The target is a TF-B3 domain-containing protein from Striga.

Target sequence: MPAPLKRFFTVISNPGSRTMRLPLGLVHEYMLLVPLQCTLTTREGRTYEVTIRGNGEWIAFDEGWADFVAAEDIKSEYYLWFDRNSLREFVVTVIEENAVERKPSFLLP

Starting antibody Fv, numbered sequentially along each chain: VH: QITLKESGPTLVKPTQTLTLTCTFSGFSVSKDDIQASWIRQPPGKALEWLASIYDDDEKDYNPSLKSRLTVTKDTSKNQVVLTMTNMDPVDTATYYCARIYRRYLDYWGQGTLVTVSS VL: DIQMTQSPSSLSTSVGDRVTITCRASQDVKKYLAWYQQKPGKAPKLLIYDATKLQSGVASRFSGSGSGTDFTFTISSLQPEDVATYFCQQSRRKSWTFGQGTKLEIK

The predicted pose of the binder on its target:
Amino acid sequence: MPAPLKRFFTVISNPGSRTMRLPLGLVHEYMLLVPLQCTLTTREGRTYEVTIRGNGEWIAFDEGWADFVAAEDIKSEYYLWFDRNSLREFVVTVIEENAVERKPSFLLP
Amino acid sequence: QITLKESGPTLVKPTQTLTLTCTFSGFSVSKDDIQASWIRQPPGKALEWLASIYDDDEKDYNPSLKSRLTVTKDTSKNQVVLTMTNMDPVDTATYYCARIYRRYLDYWGQGTLVTVSS
Amino acid sequence: DIQMTQSPSSLSTSVGDRVTITCRASQDVKKYLAWYQQKPGKAPKLLIYDATKLQSGVASRFSGSGSGTDFTFTISSLQPEDVATYFCQQSRRKSWTFGQGTKLEIK
């Protein structure tokens, strides 16, 4: 049976970025699979299609990442926690700059 | 608000190398803002994308011009620099720099006309 | 490269009229389409991003629609200050490409 997938977090420094670099510790999990179509799902159940792009030196969320940031109104100094149901399926917890999880909204498209 | 300004020579001779500098200025410019594209517009013609450099230092080049182009940045000076080798009269154009925000160009410099002639 | 084709290439119309400009991509660009305004002797100004979204500080008479390969830019009621050339631009593929432009004039 495969080991549980590690979770990770990041701090958003630039909401204007096209991409988001993933932690270097994850490179070996993805480097032979890129480009890889993935999903980000918020705790409220909103789902976004993203790709992972990269190589043996780095990996990043690419196409779709900026759409997620815009749609979820992710701002500088927000924290994102990622749980992985598979290599392709991410559950994202959005934490505001005050270190408290954002209030859920199930009415957003 | 962020302002961009292109600087460099306005006249170059064929075969010479063009170096243009884009300087970001404004009340709250940060190193994260220093991501830009270079675009040119020959007189009376369409805009042509040349190169981009991003906040993570990744670079993209127009494939038809890639062997002639180099883009770099110096975030300590709020600058992005374009180098284009082996200039030819067909390269005469107004050269713009523009800030990249996500997938679009939200602030443009005023542009600088570069004439390539003997 | 993805070719962007605008129609019409020029347009002359009256103040108060509705203006429609189209842009067609040679390949699917999803929603990654922007519209720019360029007045004579000036740099382009971003009006619409992500095909339909109005840039901050841009008048509400400007709008965009479409996805995939077919896009439309609309000025609901033409004003004298809207005389300019308008460009679409795709940003889905690395070789970002612009339409050839549509020159808009007042009769």
């Amino acid at each position: 049976m495969p080991a549980p997938l590690k979770r990770f977090f990041t701090v958003i420094s630039n909401p204007g970025s096209r991409t988001m670099r993933l932690p270097l510790g994850l490179v070996h999990e993805y480097m032979l699979l890129v480009p890889l179509q993935c999903t980000l799902t918020t705790r409220e159940g909103r789902t976004y299609e993203v790709t992972i792009r990269g190589n043996g030196e780095w990996i990043a969320f690419d196409e779709g990442w900026a759409d997620f940031v815009a749609a979820e109104d992710i701002k500088s100094e927000y924290y994102l926690w990622f749980d992985r149901n598979s290599l392709r399926e991410f559950v994202v917890t959005v934490i505001e700059e005050n270190a408290v999880e954002r209030k859920p909204s199930f009415l957003l498209p | 608000q962020i302002t961009l300004k292109e600087s460099g020579p306005t006249l170059v001779k064929p075969t010479q190398t063009l170096t243009l500098t884009c300087t970001f200025s404004g009340f709250s410019v940060s190193k994260d803002d220093i991501q830009a594209s270079w675009i040119r517009q020959p007189p009376g013609k369409a805009l042509e994308w040349l190169a981009s450099i991003y906040d993570d230092d990744e670079k993209d080049y127009n494939p038809s011009l890639k062997s002639r182009l180099t883009v770099t940045k110096d975030t300590s000076k709020n600058q992005v620099v374009l180098t284009m080798t082996n200039m030819d009269p067909v390269d005469t154009a107004t050269y713009y720099c523009a800030r990249i925000y996500r997938r679009y160009l939200d602030y443009w410099g005023q542009g600088t006309l570069v004439t390539v002639s003997s | 490269d993805i070719q962007m084709t605008q129609s019409p290439s020029s347009l002359s119309t009256s103040v108060g009229d509705r203006v429609t400009i189209t842009c067609r991509a040679s390949q699917d660009v999803k929603k990654y389409l922007a519209w720019y305004q360029q007045k004579p002797g000036k740099a382009p100004k971003l009006l619409i991003y992500d095909a339909t979204k109005l840039q901050s500080g841009v008048a509400s008479r400007f709008s965009g629609s479409g996805s995939g390969t077919d896009f439309t830019f609309t000025i609901s009621s033409l004003q004298p200050e809207d005389v300019a050339t308008y460009f679409c631009q795709q940003s889905r593929r690395k070789s970002w490409t612009f339409g050839q432009g549509t020159k808009l004039e007042i009769k």

Every structure and binding effect described here is computed, not measured.

## Round 1

With heavy-chain R102→Y and light-chain K31→D, predicted affinity falls sharply. Heavy-chain R102 hydrogen-bonds to the target backbone at P15 and G16, and light-chain K31 pairs with target D67. The variant cannot be placed reliably, but tyrosine may fit poorly in the arginine's space, and aspartate probably repels D67.

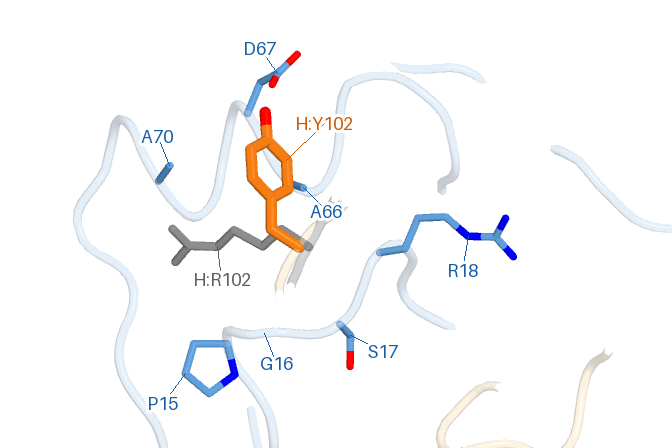
Heavy-chain R102→Y is overlaid on the earlier pose near target P15 and G16, with the old side chain gray, the new one orange and target residues blue. These views use one predicted model apiece and draw its polar contacts as dashes; some don't hold up in repeat predictions, and the text doesn't count them.

## Round 2

Heavy-chain D32→Y/Y54→A is expected to give a stronger binder, which becomes the current lead. Position 32 keeps its backbone hydrogen bond to target N14 and now rests against S13. Alanine gives up the contact with target R18, which heavy-chain R103 now meets. The new aromatic surface may outweigh that loss, although the mutations are not tested separately.

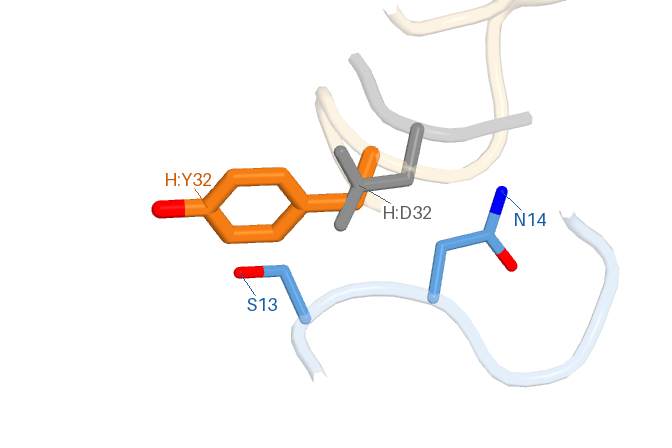
Heavy-chain D32→Y is shown beside target S13 and N14.

## Round 3

Heavy-chain E58→Q with light-chain R92→K makes predicted binding far weaker. The original residues form salt bridges with target R53 and E63, respectively. No dependable structure emerges, but glutamine lacks the charge for the first bridge, and lysine may not reproduce arginine's reach in the second.

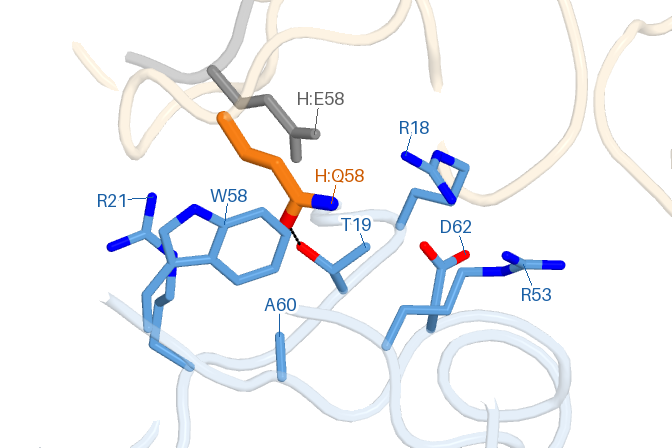
Heavy-chain E58→Q appears with target R53 and W58.

## Round 4

After heavy-chain R103→Y and light-chain K94→R, predicted affinity rises, and both mutations are carried forward. In the third heavy-chain loop, R103 places a positive charge beside target R18. Tyrosine keeps the contact without the charge, extends it to target A66 and D67, and hydrogen-bonds to the backbone of G64 and A66. This plausibly explains the gain, though light-chain R94, close to target R18 and R53, may also contribute.

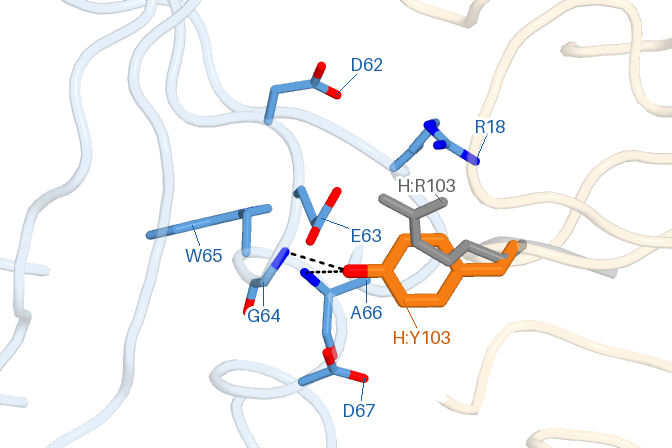
Heavy-chain R103→Y sits among target R18, G64, A66 and D67.

## Round 5

The variant with heavy-chain R102→Y and light-chain R92→M is expected to be a much weaker binder than the current lead. Heavy-chain R102 lies against target G16, A66 and A70, while light-chain R92 pairs with target E63. Neutral methionine cannot replace that salt bridge, but the variant's placement is too uncertain to show what each mutation costs.

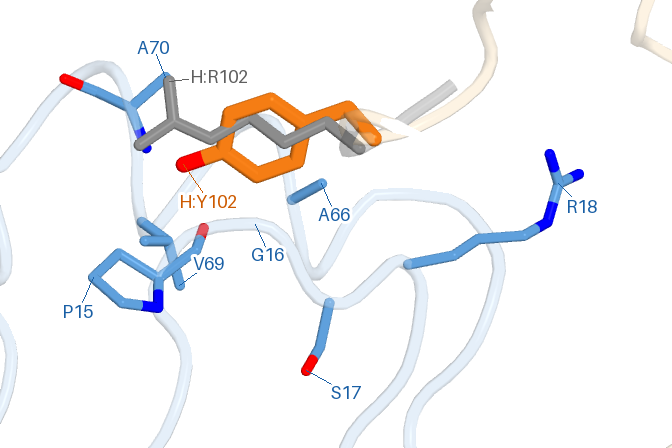
Heavy-chain R102→Y is overlaid on the earlier pose near target G16, A66 and A70.

## Round 6

Light-chain Y32→M/R94→V lowers predicted affinity. Methionine still touches target E63 but loses the tyrosine's packing and hydrogen bond with D67, and neighbouring light-chain K31 loses its D67 salt bridge. Valine removes a positive charge near target R18 and R53 but makes no lasting contact. Any relief of repulsion seems too small to compensate.

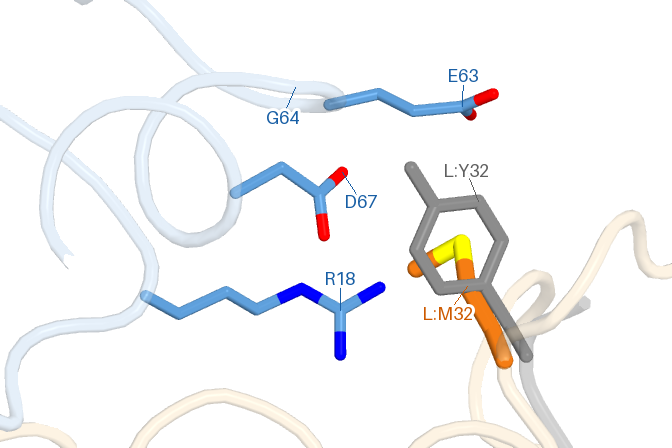
Light-chain Y32→M is drawn with target E63 and D67.

## Round 7

With heavy-chain D55→P and light-chain R94→G, predicted binding is much weaker. In the second heavy-chain loop, D55 hydrogen-bonds to target N14 and S17, which proline only grazes. Glycine likewise makes little contact with target R18. Lost hydrogen bonds are a likely cause, and both replacements could also alter loop shape.

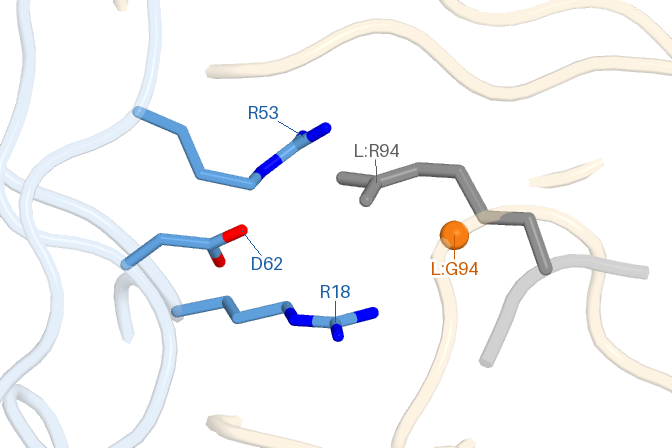
Light-chain R94→G is shown near target R18, R53 and D62.

## Round 8

Heavy-chain V29→L/Y32→D/Y103→R brings a steep fall in predicted affinity. Neither residue at position 29 steadily contacts the target, and position 32 loses its packing against target S13. Arginine at 103 again puts like charge beside target R18 and forfeits the bonds to G64 and A66. The result supports the two tyrosines without isolating either.

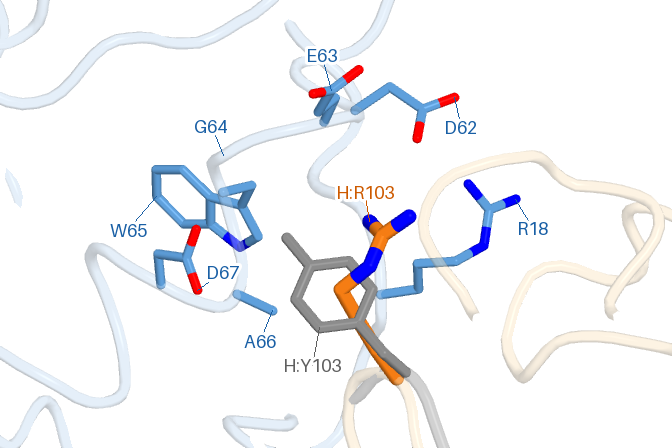
Heavy-chain Y103→R appears among target R18, G64 and A66.

## Round 9

Combining heavy-chain Y32→N/R102→I with light-chain R92→H is expected to give a far weaker binder. In the current lead, these positions engage target S13, the P15–G16 backbone and E63, respectively. Shorter, largely uncharged side chains probably cannot maintain those interactions, although no reliable model of the complex confirms this.

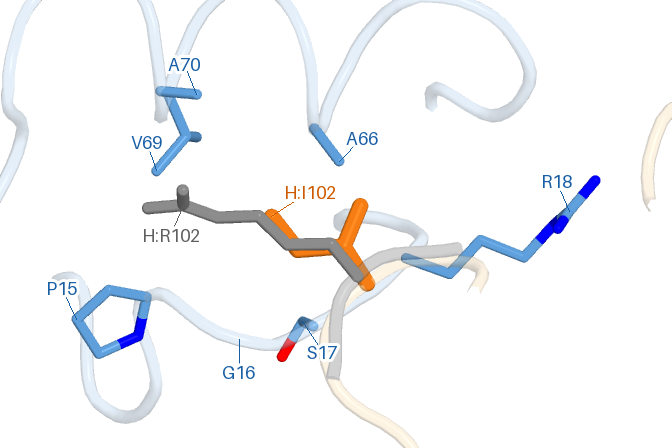
Heavy-chain R102→I is overlaid on the earlier pose beside target P15 and G16.

## Round 10

Under light-chain S91→Q/R92→W, predicted affinity falls markedly. Both positions retain their backbone hydrogen bonds to target R18. Tryptophan still lies against target E63, but the salt bridges to it from light-chain R92 and K30 disappear, and heavy-chain Y103 loses some contacts. Bulk appears to be a poor substitute for charge here.

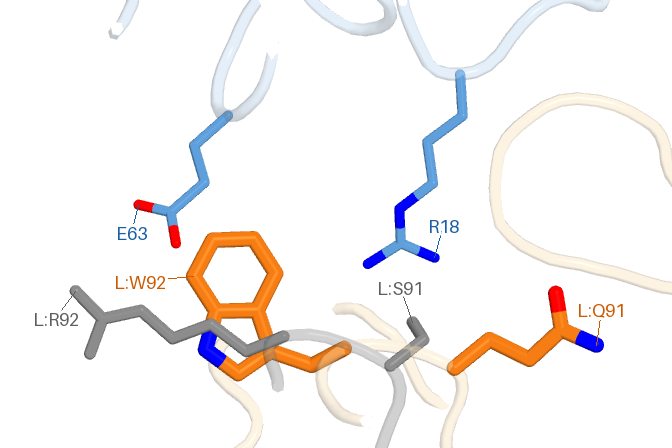
Light-chain S91→Q/R92→W is shown with target R18 and E63.

## Round 11

Heavy-chain Q35→K/Y101→H leaves predicted binding far weaker. Both original residues meet target G16, the glutamine by hydrogen-bonding to its backbone and the tyrosine by packing. The variant's pose is uncertain, but a charged lysine and a smaller ring may suit this close approach poorly.

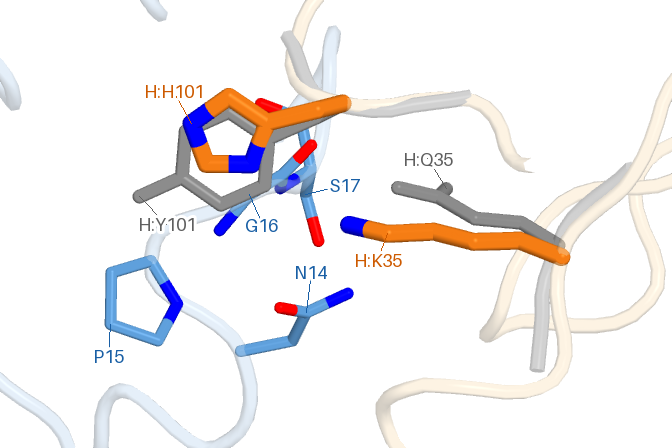
Heavy-chain Q35→K/Y101→H is overlaid on the earlier pose around target G16.

## Round 12

With heavy-chain Y103→N and light-chain Y32→K, the design is expected to be a weaker binder. Asparagine hydrogen-bonds to target R18 but lacks the tyrosine's broad contact. Lysine gains a salt bridge to target D67 while light-chain K31 loses its own. The new polar interactions apparently do not make up for the lost aromatic packing.

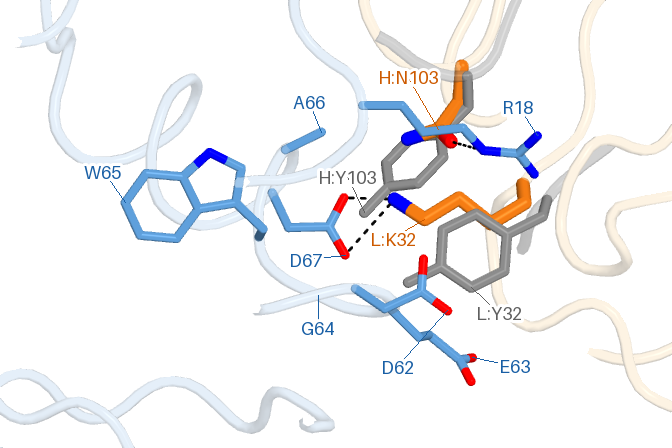
Heavy-chain Y103→N and light-chain Y32→K appear near target R18 and D67.

## Round 13

With heavy-chain V29→A/A54→Y and light-chain W96→D, predicted binding is stronger, and this variant becomes the current lead. The restored heavy-chain Y54 rests against target R18 as light-chain position 96 lets go of it. Heavy-chain position 29 still makes no steady contact, but nearby Y32 exchanges its backbone bond to target N14 for packing against N14 and S76. The contacts do not reveal which mutation is responsible.

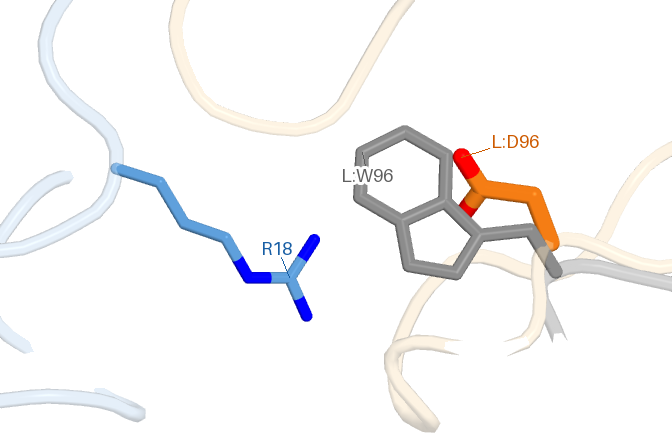
Light-chain W96→D is shown with target R18.

## Round 14

Heavy-chain R102→G with light-chain K31→D sharply lowers predicted affinity. Glycine keeps the main-chain hydrogen bond to target G16 but loses the bond to P15 and the packing against G16, A66 and A70. Aspartate replaces a salt bridge to target D67 with a like-charge approach. Heavy-chain Y32 also loses its packing, suggesting a wider disturbance.

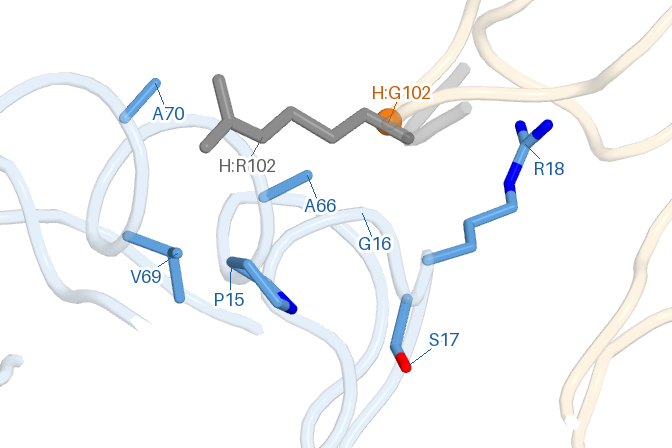
Heavy-chain R102→G sits near target P15, G16, A66 and A70.

## Round 15

After heavy-chain E58→D and light-chain R92→W, predicted binding is weaker. Aspartate keeps the charge but seems too short, losing the salt bridge to target R53 and only brushing W58. Tryptophan again touches target E63, while the salt bridges to it from light-chain R92 and K30 are lost.

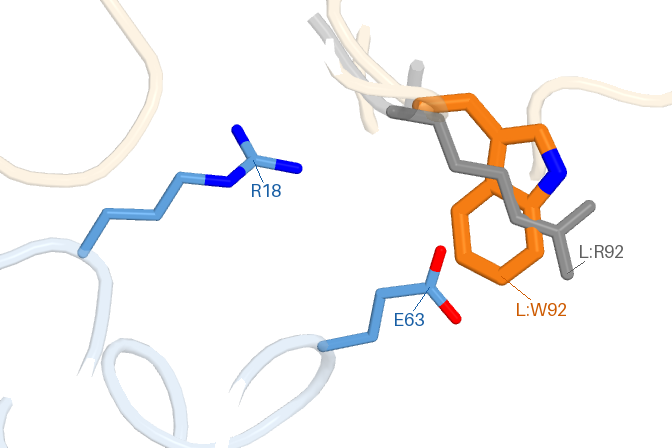
Light-chain R92→W is drawn beside target R18 and E63.

## What the predictions favor

The best design comes from round 13 and is expected to be a far stronger binder than the starting antibody. It carries heavy-chain V29→A/D32→Y/R103→Y and light-chain K94→R/W96→D.

Final sequence: VH: QITLKESGPTLVKPTQTLTLTCTFSGFSASKYDIQASWIRQPPGKALEWLASIYDDDEKDYNPSLKSRLTVTKDTSKNQVVLTMTNMDPVDTATYYCARIYRYYLDYWGQGTLVTVSS VL: DIQMTQSPSSLSTSVGDRVTITCRASQDVKKYLAWYQQKPGKAPKLLIYDATKLQSGVASRFSGSGSGTDFTFTISSLQPEDVATYFCQQSRRRSDTFGQGTKLEIK

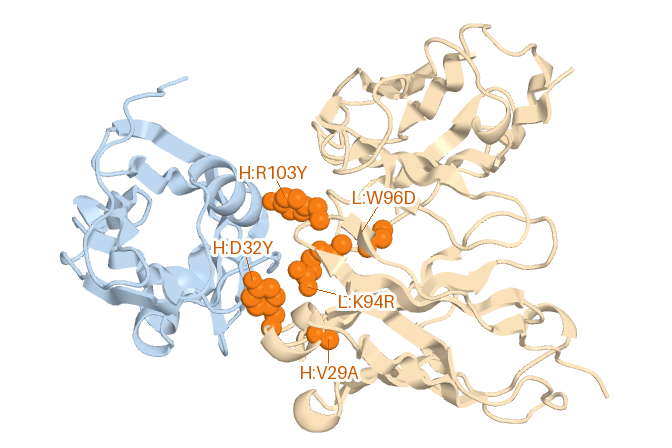
The final complex shows the target in pale blue, the binder in pale orange and side chains that differ from the start as orange spheres.

Because every round combines mutations, preferences at single positions are inferences. Along the target's S13–R18 loop, the predictions favor aromatic packing from heavy-chain Y32, Y54, Y101 and Y103, with hydrogen bonds from heavy-chain Q35 and D55. Heavy-chain R102 and Y103 span from this loop to the target helix around A66, calling for a long arginine at the first position and an uncharged, hydrogen-bonding ring at the second.

Around these contacts, the predictions favor complementary charge. Light-chain K30 and R92 pair with target E63, and light-chain K31 pairs with target D67, supported by the ring and hydroxyl of light-chain Y32. Heavy-chain D56 and E58 meet target R21 and R53.

The changes to avoid are replacing heavy-chain R102 or light-chain R92, putting an acid at light-chain 31 or an arginine at heavy-chain 103, shortening or neutralizing heavy-chain E58, and giving up the tyrosines that lie against target D67.